Reading the interface of a minibinder against a Bacillota 5'-nucleotidase

The site on this Bacillota 5'-nucleotidase mixes greasy and charged chemistry. Aromatic and aliphatic side chains lie among lysines, arginines and carboxylates, spread over helices and loops. A binder has to cover the nonpolar patches without stranding the neighbouring charges away from water or a partner. All structures and binding effects described here are predicted by computation, and none has been measured.

Target sequence: MKEYDYYLFDFDGTIMDTERSIKSCVIYALNFFGINEDNPDNLDGFIGPPLFQSFKRYYGVSDELANSLILKYRERYAQEGCLDCSVYDGIPEVLRELKNRGKKIAIASSKPIRFVEKISKHFGLYEYFDAVCAESFDEINSGKKLLIEKALDMLGCKDKSKAVMVGDRYLDIEGALKVGIDSAGAVFGFGTKEELENAGATWLIFNSQELLKFKPE

Starting binder sequence: SLPEELKEKMEKMLEKKNEEFLKEKEEKIENGADEEELEELKAEFSDFLSFAMDELLLDVEDAGPDSEENIKKAEKIFASVLNTAFRKFKER

Backbone model:
């Protein structure tokens, strides 16, 4: 049985299920520019990769149109689309229990910090976070490694063996490895079990309750 | 929600910036940028553009978008951030 003192979380695909938010904003943007799309099942490829690459890959748009689509996406997202999401089952209970045990909780996410704050406040989760390390205008393209390092520093972590990075994509696992901390691959998120295994996740969790007690084997 | 007047101005500024982006992209190709490097630079420009849009939209929401003064302030901020993003793209 393994337990940590410092729990770092990605946000999208780990705390928040943002699939509907992403797909609805993509559909809005495409339709605004006259590209018909009304089936979210066609948009699975937009979950994870950057929007610029995805618009070009799946719809063959020019660079300029991709940038225009992204801005229309952001317009919808900022107004109401960012809140068109849900908390993964059990996450509020897990966060509360970790706090009750005296654990430190941080967000380490490439999502813009103001949206992390807005969404987490709306869903009543912000108060659980001892630190929020996310993208800001001054530090665009920081990478997961740097976000994790900053989060550990803000939490006052002196012993990396007491920290775990929880995320649903290979970048979370790779970031943890580069920093030298354990990782928990959230299979219930957007990545696959195989993706997380191949990245070298220390743990695989299939539900949020497993965060409270990691079992060997 | 975002005022319609501000939306129209932002769209026009974006259209103009996209024309500048196209011209600079063509110049980088003419100056020998390889395809992989150019794709990275285009993606970085897109990331800055996205962040600029997010900051502006959240600032407008916080400030309340109802006065002509607030609309002009938001427009100026958006233009400044677009120019910063483009300058970073151009300099790379």
């Amino acid at each position: 049985m393994k337990e940590y003192d410092y729990y770092l979380f990605d946000f999208d695909g780990t705390i928040m299920d943002t699939e509907r938010s992403i797909k609805s904003c993509v559909i809005y943007a495409l339709n605004f520019f006259g590209i018909n799309e009304d089936n979210p099942d066609n948009l699975d490829g937009f979950i994870g990769p950057p929007l610029f690459q995805s618009f070009k890959r799946y719809y063959g748009v020019s660079d300029e149109l991709a940038n225009s689509l992204i801005l229309k996406y952001r317009e919808r997202y900022a107004q109401e689309g960012c809140l068109d999401c849900s908390v993964y089952d059990g996450i509020p209970e897990v966060l509360r229990e970790l706090k009750n045990r005296g654990k430190k909780i941080a967000i380490a996410s490439s999502k813009p910090i103001r949206f992390v704050e807005k969404i987490s406040k709306h869903f009543g989760l912000y108060e659980y976070f001892d630190a929020v390390c996310a993208e800001s205008f001054d530090e665009i393209n920081s990478g997961k490694k740097l976000l994790i390092e900053k989060a550990l520093d803000m939490l006052g972590c002196k012993d990396k063996s007491k920290a775990v990075m929880v995320g649903d994509r290979y970048l979370d696992i790779e970031g943890a490895l580069k920093v030298g901390i354990d990782s928990a691959g959230a299979v219930f998120g957007f990545g696959t079990k195989e993706e997380l295994e191949n990245a070298g996740a220390t743990w695989l969790i299939f539900n949020s309750q497993e965060l409270l007690k990691f079992k060997p084997e | 929600s975002l005022p319609e007047e501000l939306k129209e101005k932002m769209e026009k500024m974006l259209e103009k910036k996209n024309e500048e982006f196209l011209k600079e992209k063509e110049e980088k190709i003419e100056n020998g940028a390889d395809e992989e490097e150019l794709e990275e630079l285009k993606a970085e420009f897109s990331d800055f553009l996205s962040f600029a849009m997010d900051e502006l939209l959240l600032d407008v929401e916080d400030a309340g978008p109802d006065s002509e003064e607030n609309i002009k302030k938001a427009e100026k901020i958006f233009a400044s951030v677009l120019n910063t993003a483009f300058r970073k793209f151009k300099e790379r």

The binder is a 92-residue minibinder with three helices. At the start, helix 1 lies along the target's D63 to E75 stretch, helix 2 reaches from target F52 across R74 to R114 and F137, and helix 3 touches target F137. Each candidate is compared with the parent, the best design so far. Mutations always refer to the binder.

The first candidate, L22Y/L49F, has much weaker predicted binding. In the parent, binder L22 in helix 1 rests against target E64, while L49 in helix 2 only grazes target N67. Both become larger aromatics, and the complex can no longer be modelled reliably. Crowding is possible, but neither mutation is tested alone.

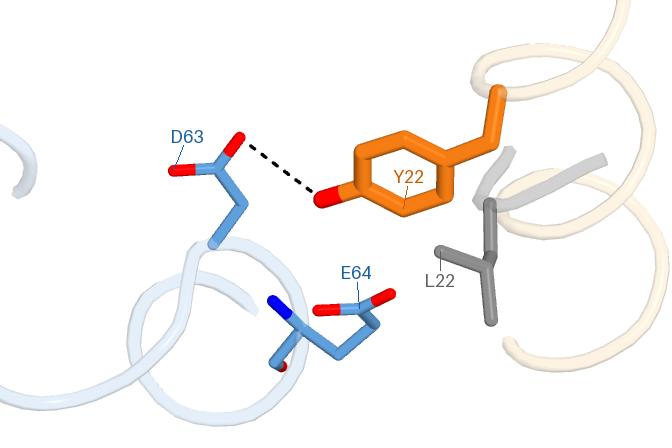
L22Y near target D63 and E64, with the old side chain gray, the new one orange and target residues blue. The close-ups each come from a single predicted structure, whose polar contacts are dashed; the discussion ignores those that don't recur across predictions.

L14Y/E55Y is predicted to impair binding severely. Binder L14 in helix 1 sits against target S68 and L71, and E55 in helix 2 forms a salt bridge with target R114. The tyrosines add bulk at one position and remove a complementary charge at the other. With no dependable structure for the candidate, their separate effects are unknown.

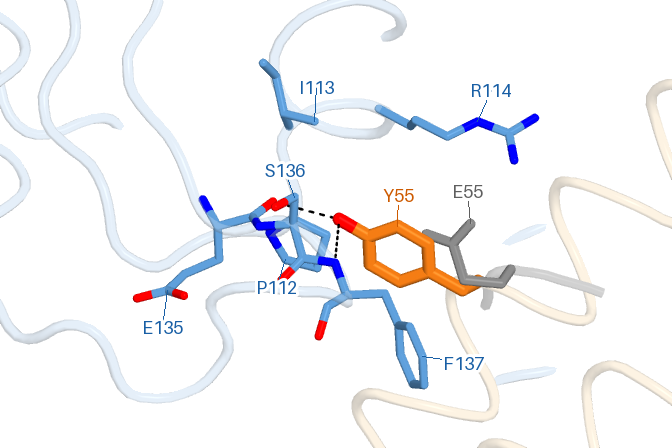
E55Y with target P112, I113, R114 and E135 to F137.

With L14Q/K25A, predicted binding is again far weaker. Glutamine puts a polar amide where leucine meets target L71, and alanine removes the salt bridges from binder K25, in helix 1, to target D63 and E64. Either could loosen this helix, although the resulting placement is too uncertain to inspect.

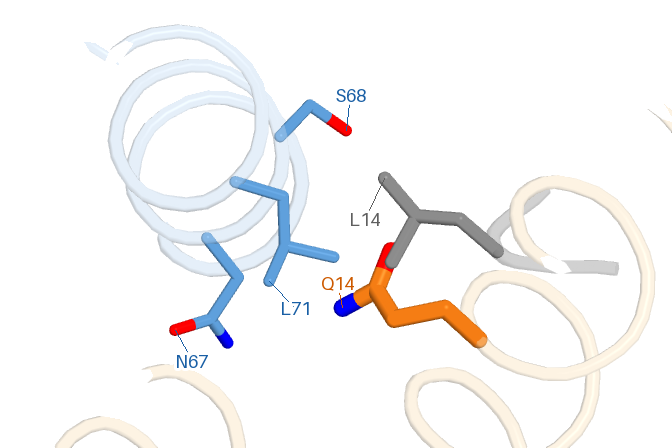
L14Q beside target N67, S68 and L71.

E44Q/F51V, both in helix 2, is predicted to weaken binding greatly. Binder E44 has no persistent target contact, whereas F51 lies among target P112, E135, S136, F137 and I140. Shrinking that ring to valine is the more obvious suspect, but the mutations come together and yield no trustworthy complex.

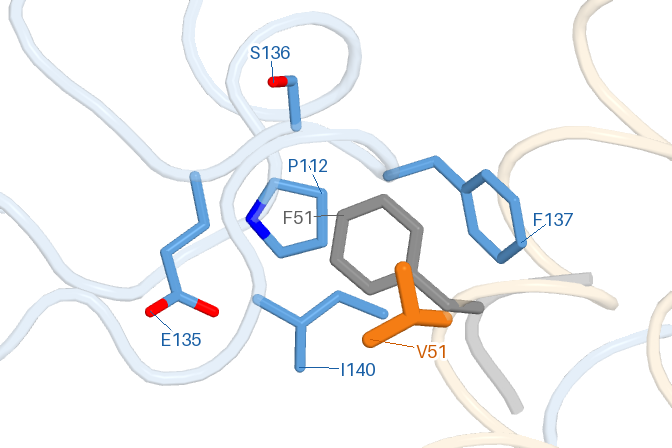
F51V among target P112, E135, S136, F137 and I140.

K25N on its own gives weaker predicted binding. The short, neutral asparagine keeps no regular contact with the target, so the salt bridges to target D63 and E64 disappear. Binder L14 also loses touch with target S68. This suggests that, in this parent, a long cationic side chain helps hold helix 1 by the acidic pair.

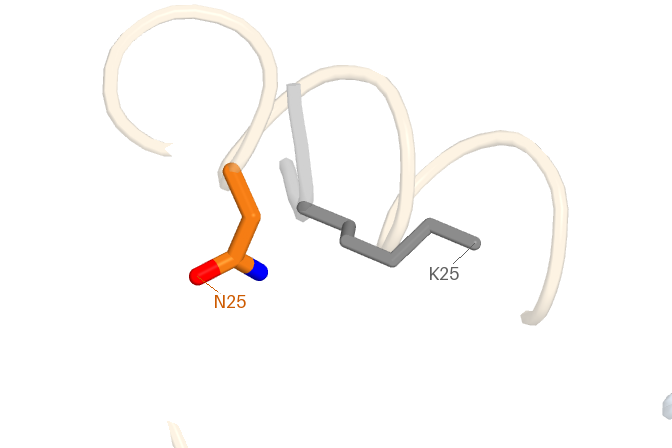
K25N, with the old binder laid onto the new pose and no target residue close enough to draw.

L2W/S46V leaves predicted binding about the same. Binder L2, at the start of helix 1, skims target E75 and Q79, and tryptophan finds no lasting partner. In helix 2, valine gives up the serine's hydrogen bond to target N67, keeps target F52 and adds target I70. The binder repositions, with M13 reaching target F137 and E11 losing its salt bridge to target K72. Gains and losses may cancel, and the parent stays.

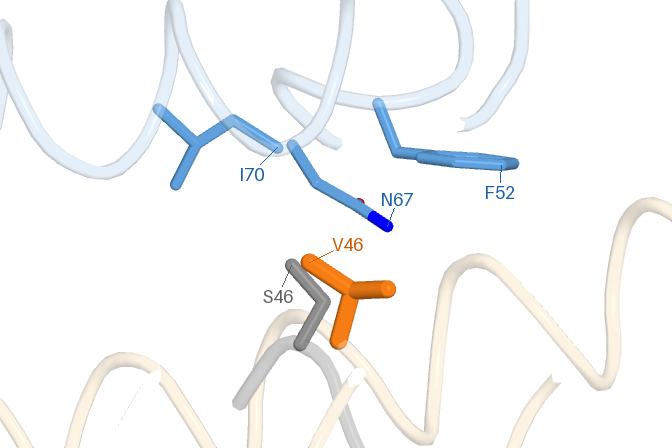
S46V with target F52, N67 and I70.

For L2N, predicted binding is much weaker. No reliable complex emerges, and the leucine's faint contacts with target E75 and Q79 do not explain so large a loss. An effect on the binder's own helix is conceivable, since asparagine is a poor helix former.

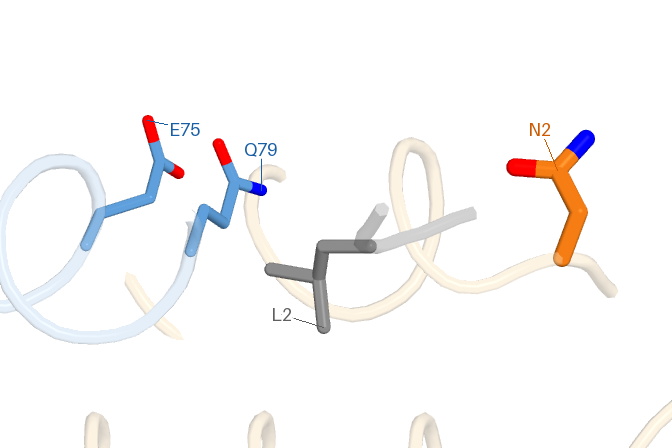
L2N near target E75 and Q79, with the variant laid onto the earlier design's pose.

S46I/D47E is predicted to impair binding. In helix 2, isoleucine keeps target F52 but cannot hydrogen bond to target N67. Residue 47 trades a glancing contact with target N141 for contact with target P50, and the binder settles differently. The valine candidate lost the same hydrogen bond without a net penalty, so that loss alone seems an insufficient explanation.

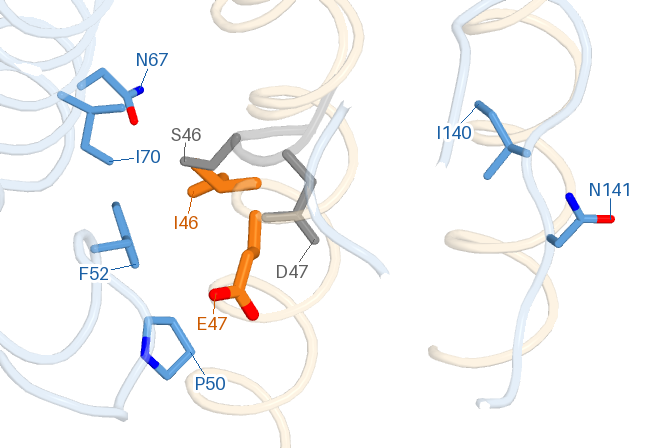
S46I/D47E with target P50, F52, N67, I70, I140 and N141.

Next is F21E/D54Y, whose predicted binding is far weaker. Binder F21 in helix 1 lies against target D63 and E64, where a glutamate would face like charges. Binder D54 in helix 2 touches target F115 and pairs with target R74, and tyrosine replaces its charge with a large ring. Repulsion and crowding are both plausible, but there is no credible structure to distinguish them.

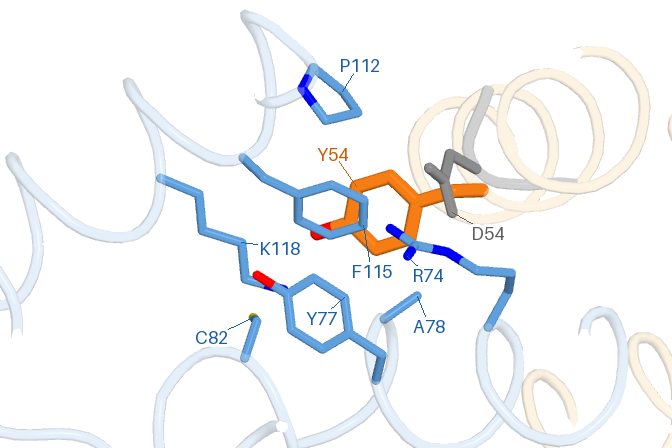
D54Y near target R74, Y77, A78 and F115, with the variant laid onto the earlier design's pose.

D59W/V81M is predicted to reduce binding sharply. Tryptophan removes the salt bridge between binder D59 in helix 2 and target R114. Methionine lengthens the helix 3 side chain that meets target F137. The binder's position becomes uncertain, and the loss cannot be assigned to either mutation.

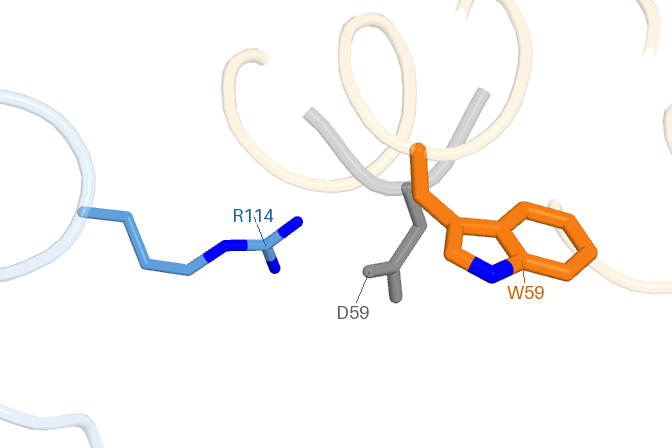
D59W near target R114, with the variant laid onto the earlier design's pose.

With F51W/D54A, predicted binding is much stronger. Binder residue 51 moves from the target's E135 to I140 loop to lie against target R74, Y77 and F115, retaining target P112. Alanine at 54 gives up the salt bridge to target R74 but still touches that residue and target F115. The binder takes a new position, bringing A43 against target P50, F52 and Q53, while K7 and E11 lose their contacts.

A broad indole suits aromatic neighbours and an arginine, and alanine one helical turn away may leave it room. That is an inference, since neither mutation is isolated. This candidate becomes the parent.

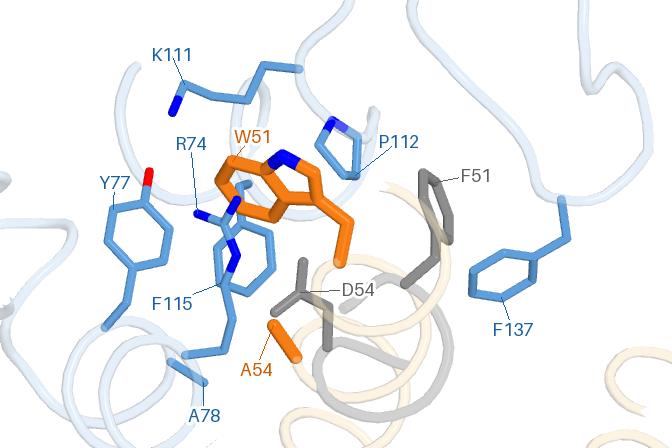
F51W/D54A among target R74, Y77, A78, K111, P112, F115 and F137.

S50G is predicted to improve binding. In the new parent, binder S50 in helix 2 touches and hydrogen bonds to target R74. Glycine only brushes target I70, L71 and R74. Elsewhere, binder K17 gains a hydrogen bond to the backbone of target D138 and K42 meets target D63, while A43 leaves target P50 and Q53. Removing the side chain may let the helix seat more comfortably, outweighing the lost bond. S50G is carried forward with F51W/D54A.

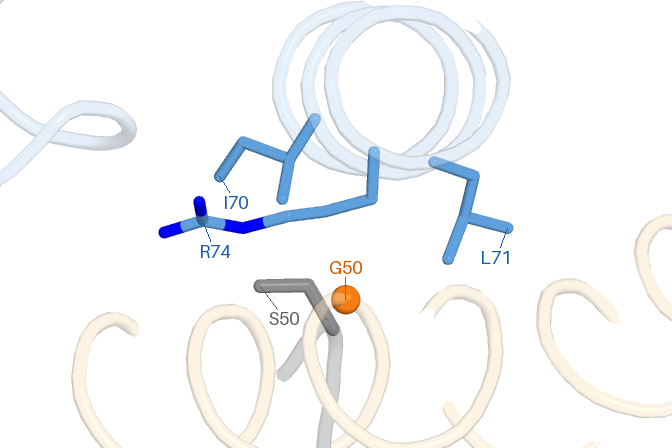
S50G opposite target I70, L71 and R74.

M53L makes predicted binding weaker. Binder M53 in helix 2 spans target L71, R74 and E75, and leucine keeps L71 and E75 but misses R74. Binder E55 also loses its salt bridge to target R114. Methionine's flexible, unbranched chain seems to follow this surface better than an equally greasy branched one.

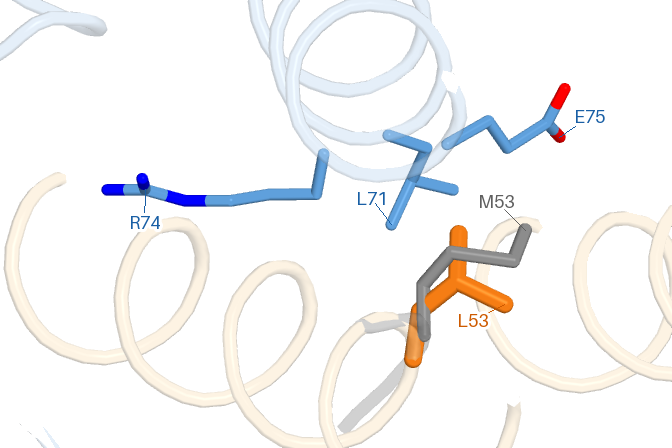
M53L with target L71, R74 and E75.

Predicted binding is essentially unchanged by D62E/A79S. The longer acid at 62, in helix 2, keeps the salt bridge to target R114, so either length appears to reach. Serine at 79, in helix 3, is as marginal to target L71 and E75 as alanine. Binder L57 loses target A78, and the parent is retained.

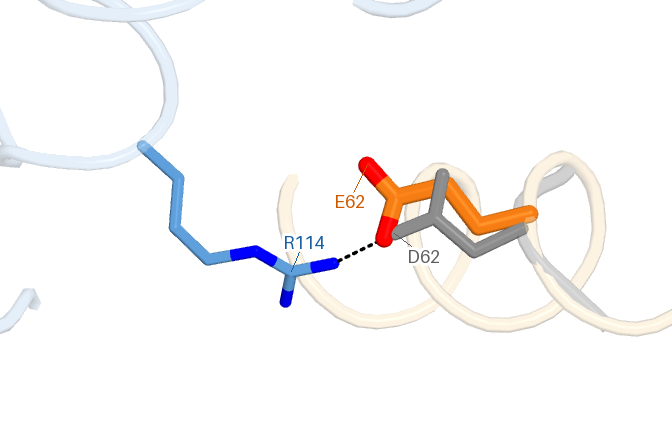
D62E beside target R114.

M53N is predicted to impair binding greatly. Of the methionine's three partners, asparagine keeps only target L71. The binder moves, and its M13 and K17 leave target F137 and D138. A short polar amide probably covers this surface even less well than leucine does.

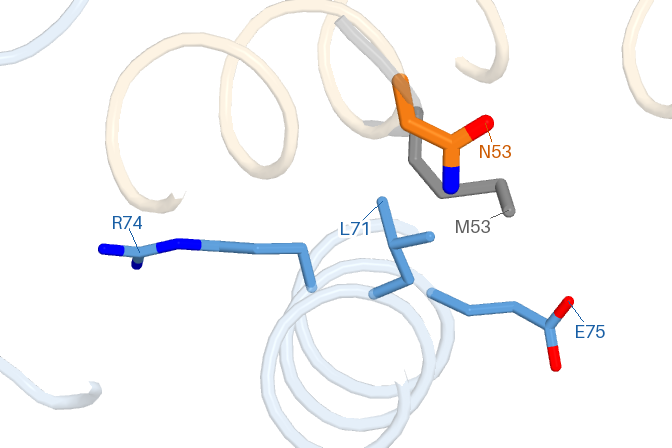
M53N with target L71, R74 and E75.

A52W gives weaker predicted binding. Both side chains touch target F137 from helix 2, so the extra bulk finds no new partner. Binder K17 loses its hold on target D138, and K42 lies less closely against target D63. Despite new contacts elsewhere, the indole may be pushing the binder away from this loop.

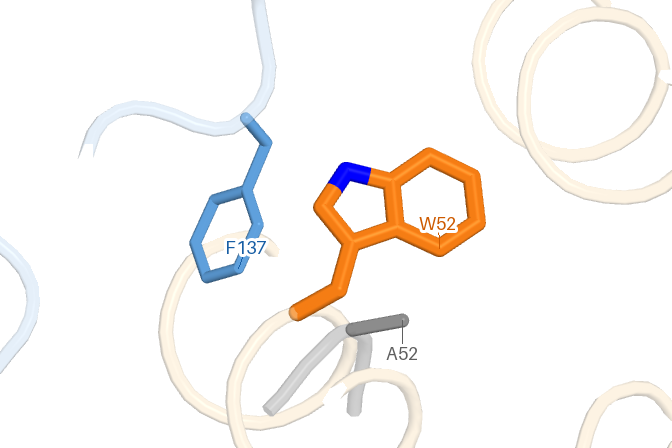
A52W against target F137.

For M53W/A54L, predicted binding falls steeply. Tryptophan touches target L71 and hydrogen bonds to its backbone, but loses target R74 and E75. Leucine at 54 adds target Y77 and A78 to the alanine's contacts, while binder K17 loses target D138. Enlarging both neighbours may overfill the interface, though their individual shares are unknown.

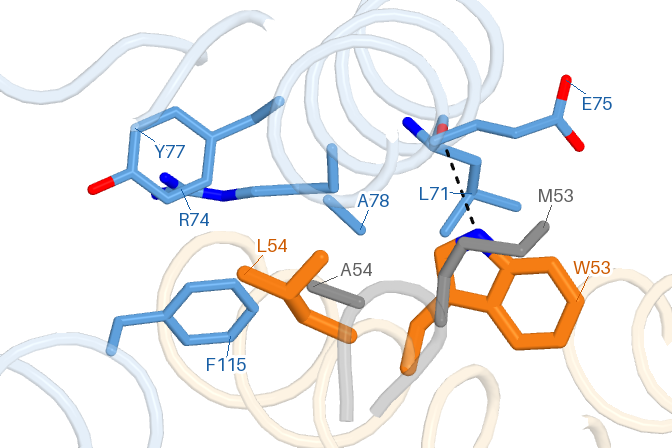
M53W/A54L with target L71, R74, E75, Y77, A78 and F115.

E75Q/A79S, both in helix 3, has about the same predicted binding as the parent. Binder E75 sits close to the target's own E75, and glutamine removes that like-charge pairing while keeping the contact. Serine at 79 only grazes target L71. The repulsion may be mild, perhaps screened by water, and neither mutation is kept.

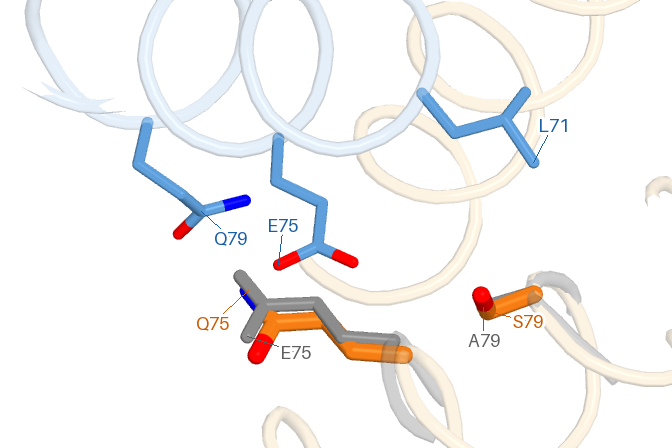
E75Q/A79S near target L71, E75 and Q79.

The best design overall carries S50G/F51W/D54A. Its predicted binding is much stronger than that of the starting binder, and its interface is modelled with confidence.

Final binder sequence: SLPEELKEKMEKMLEKKNEEFLKEKEEKIENGADEEELEELKAEFSDFLGWAMAELLLDVEDAGPDSEENIKKAEKIFASVLNTAFRKFKER

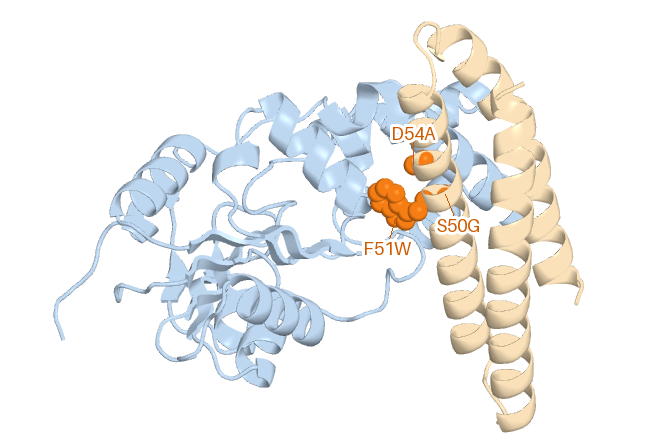
The final complex, with the target pale blue, the binder pale orange and side chains that differ from the start as orange spheres.

The predictions favor a binder whose helix 2 combines large and small side chains around target R74. They favor tryptophan at binder 51, against target R74, Y77, P112, F115 and F137, with glycine at 50 and alanine at 52 and 54. Binder 53 does best as a flexible methionine spanning target L71, R74 and E75.

Around this core, the modelled interface matches charges. Binder D47 pairs with target R74, binder E55, D59 and D62 with target R114, and binder E61 with target K118. Binder K42 and K90 serve the target's acidic D63 and E64 patch, and K17 holds the backbone of target D138. Binder M13 and F48 cover target F137, and F86 covers target F52, although these three positions are not varied.

The predictions disfavor tryptophan at 52, leucine or asparagine at 53, and enlarging 53 and 54 together. Candidates that remove an acid facing target R114 also fare badly, though always alongside another mutation. A polar contact need not be preserved for its own sake, since both predicted gains give one up at target R74.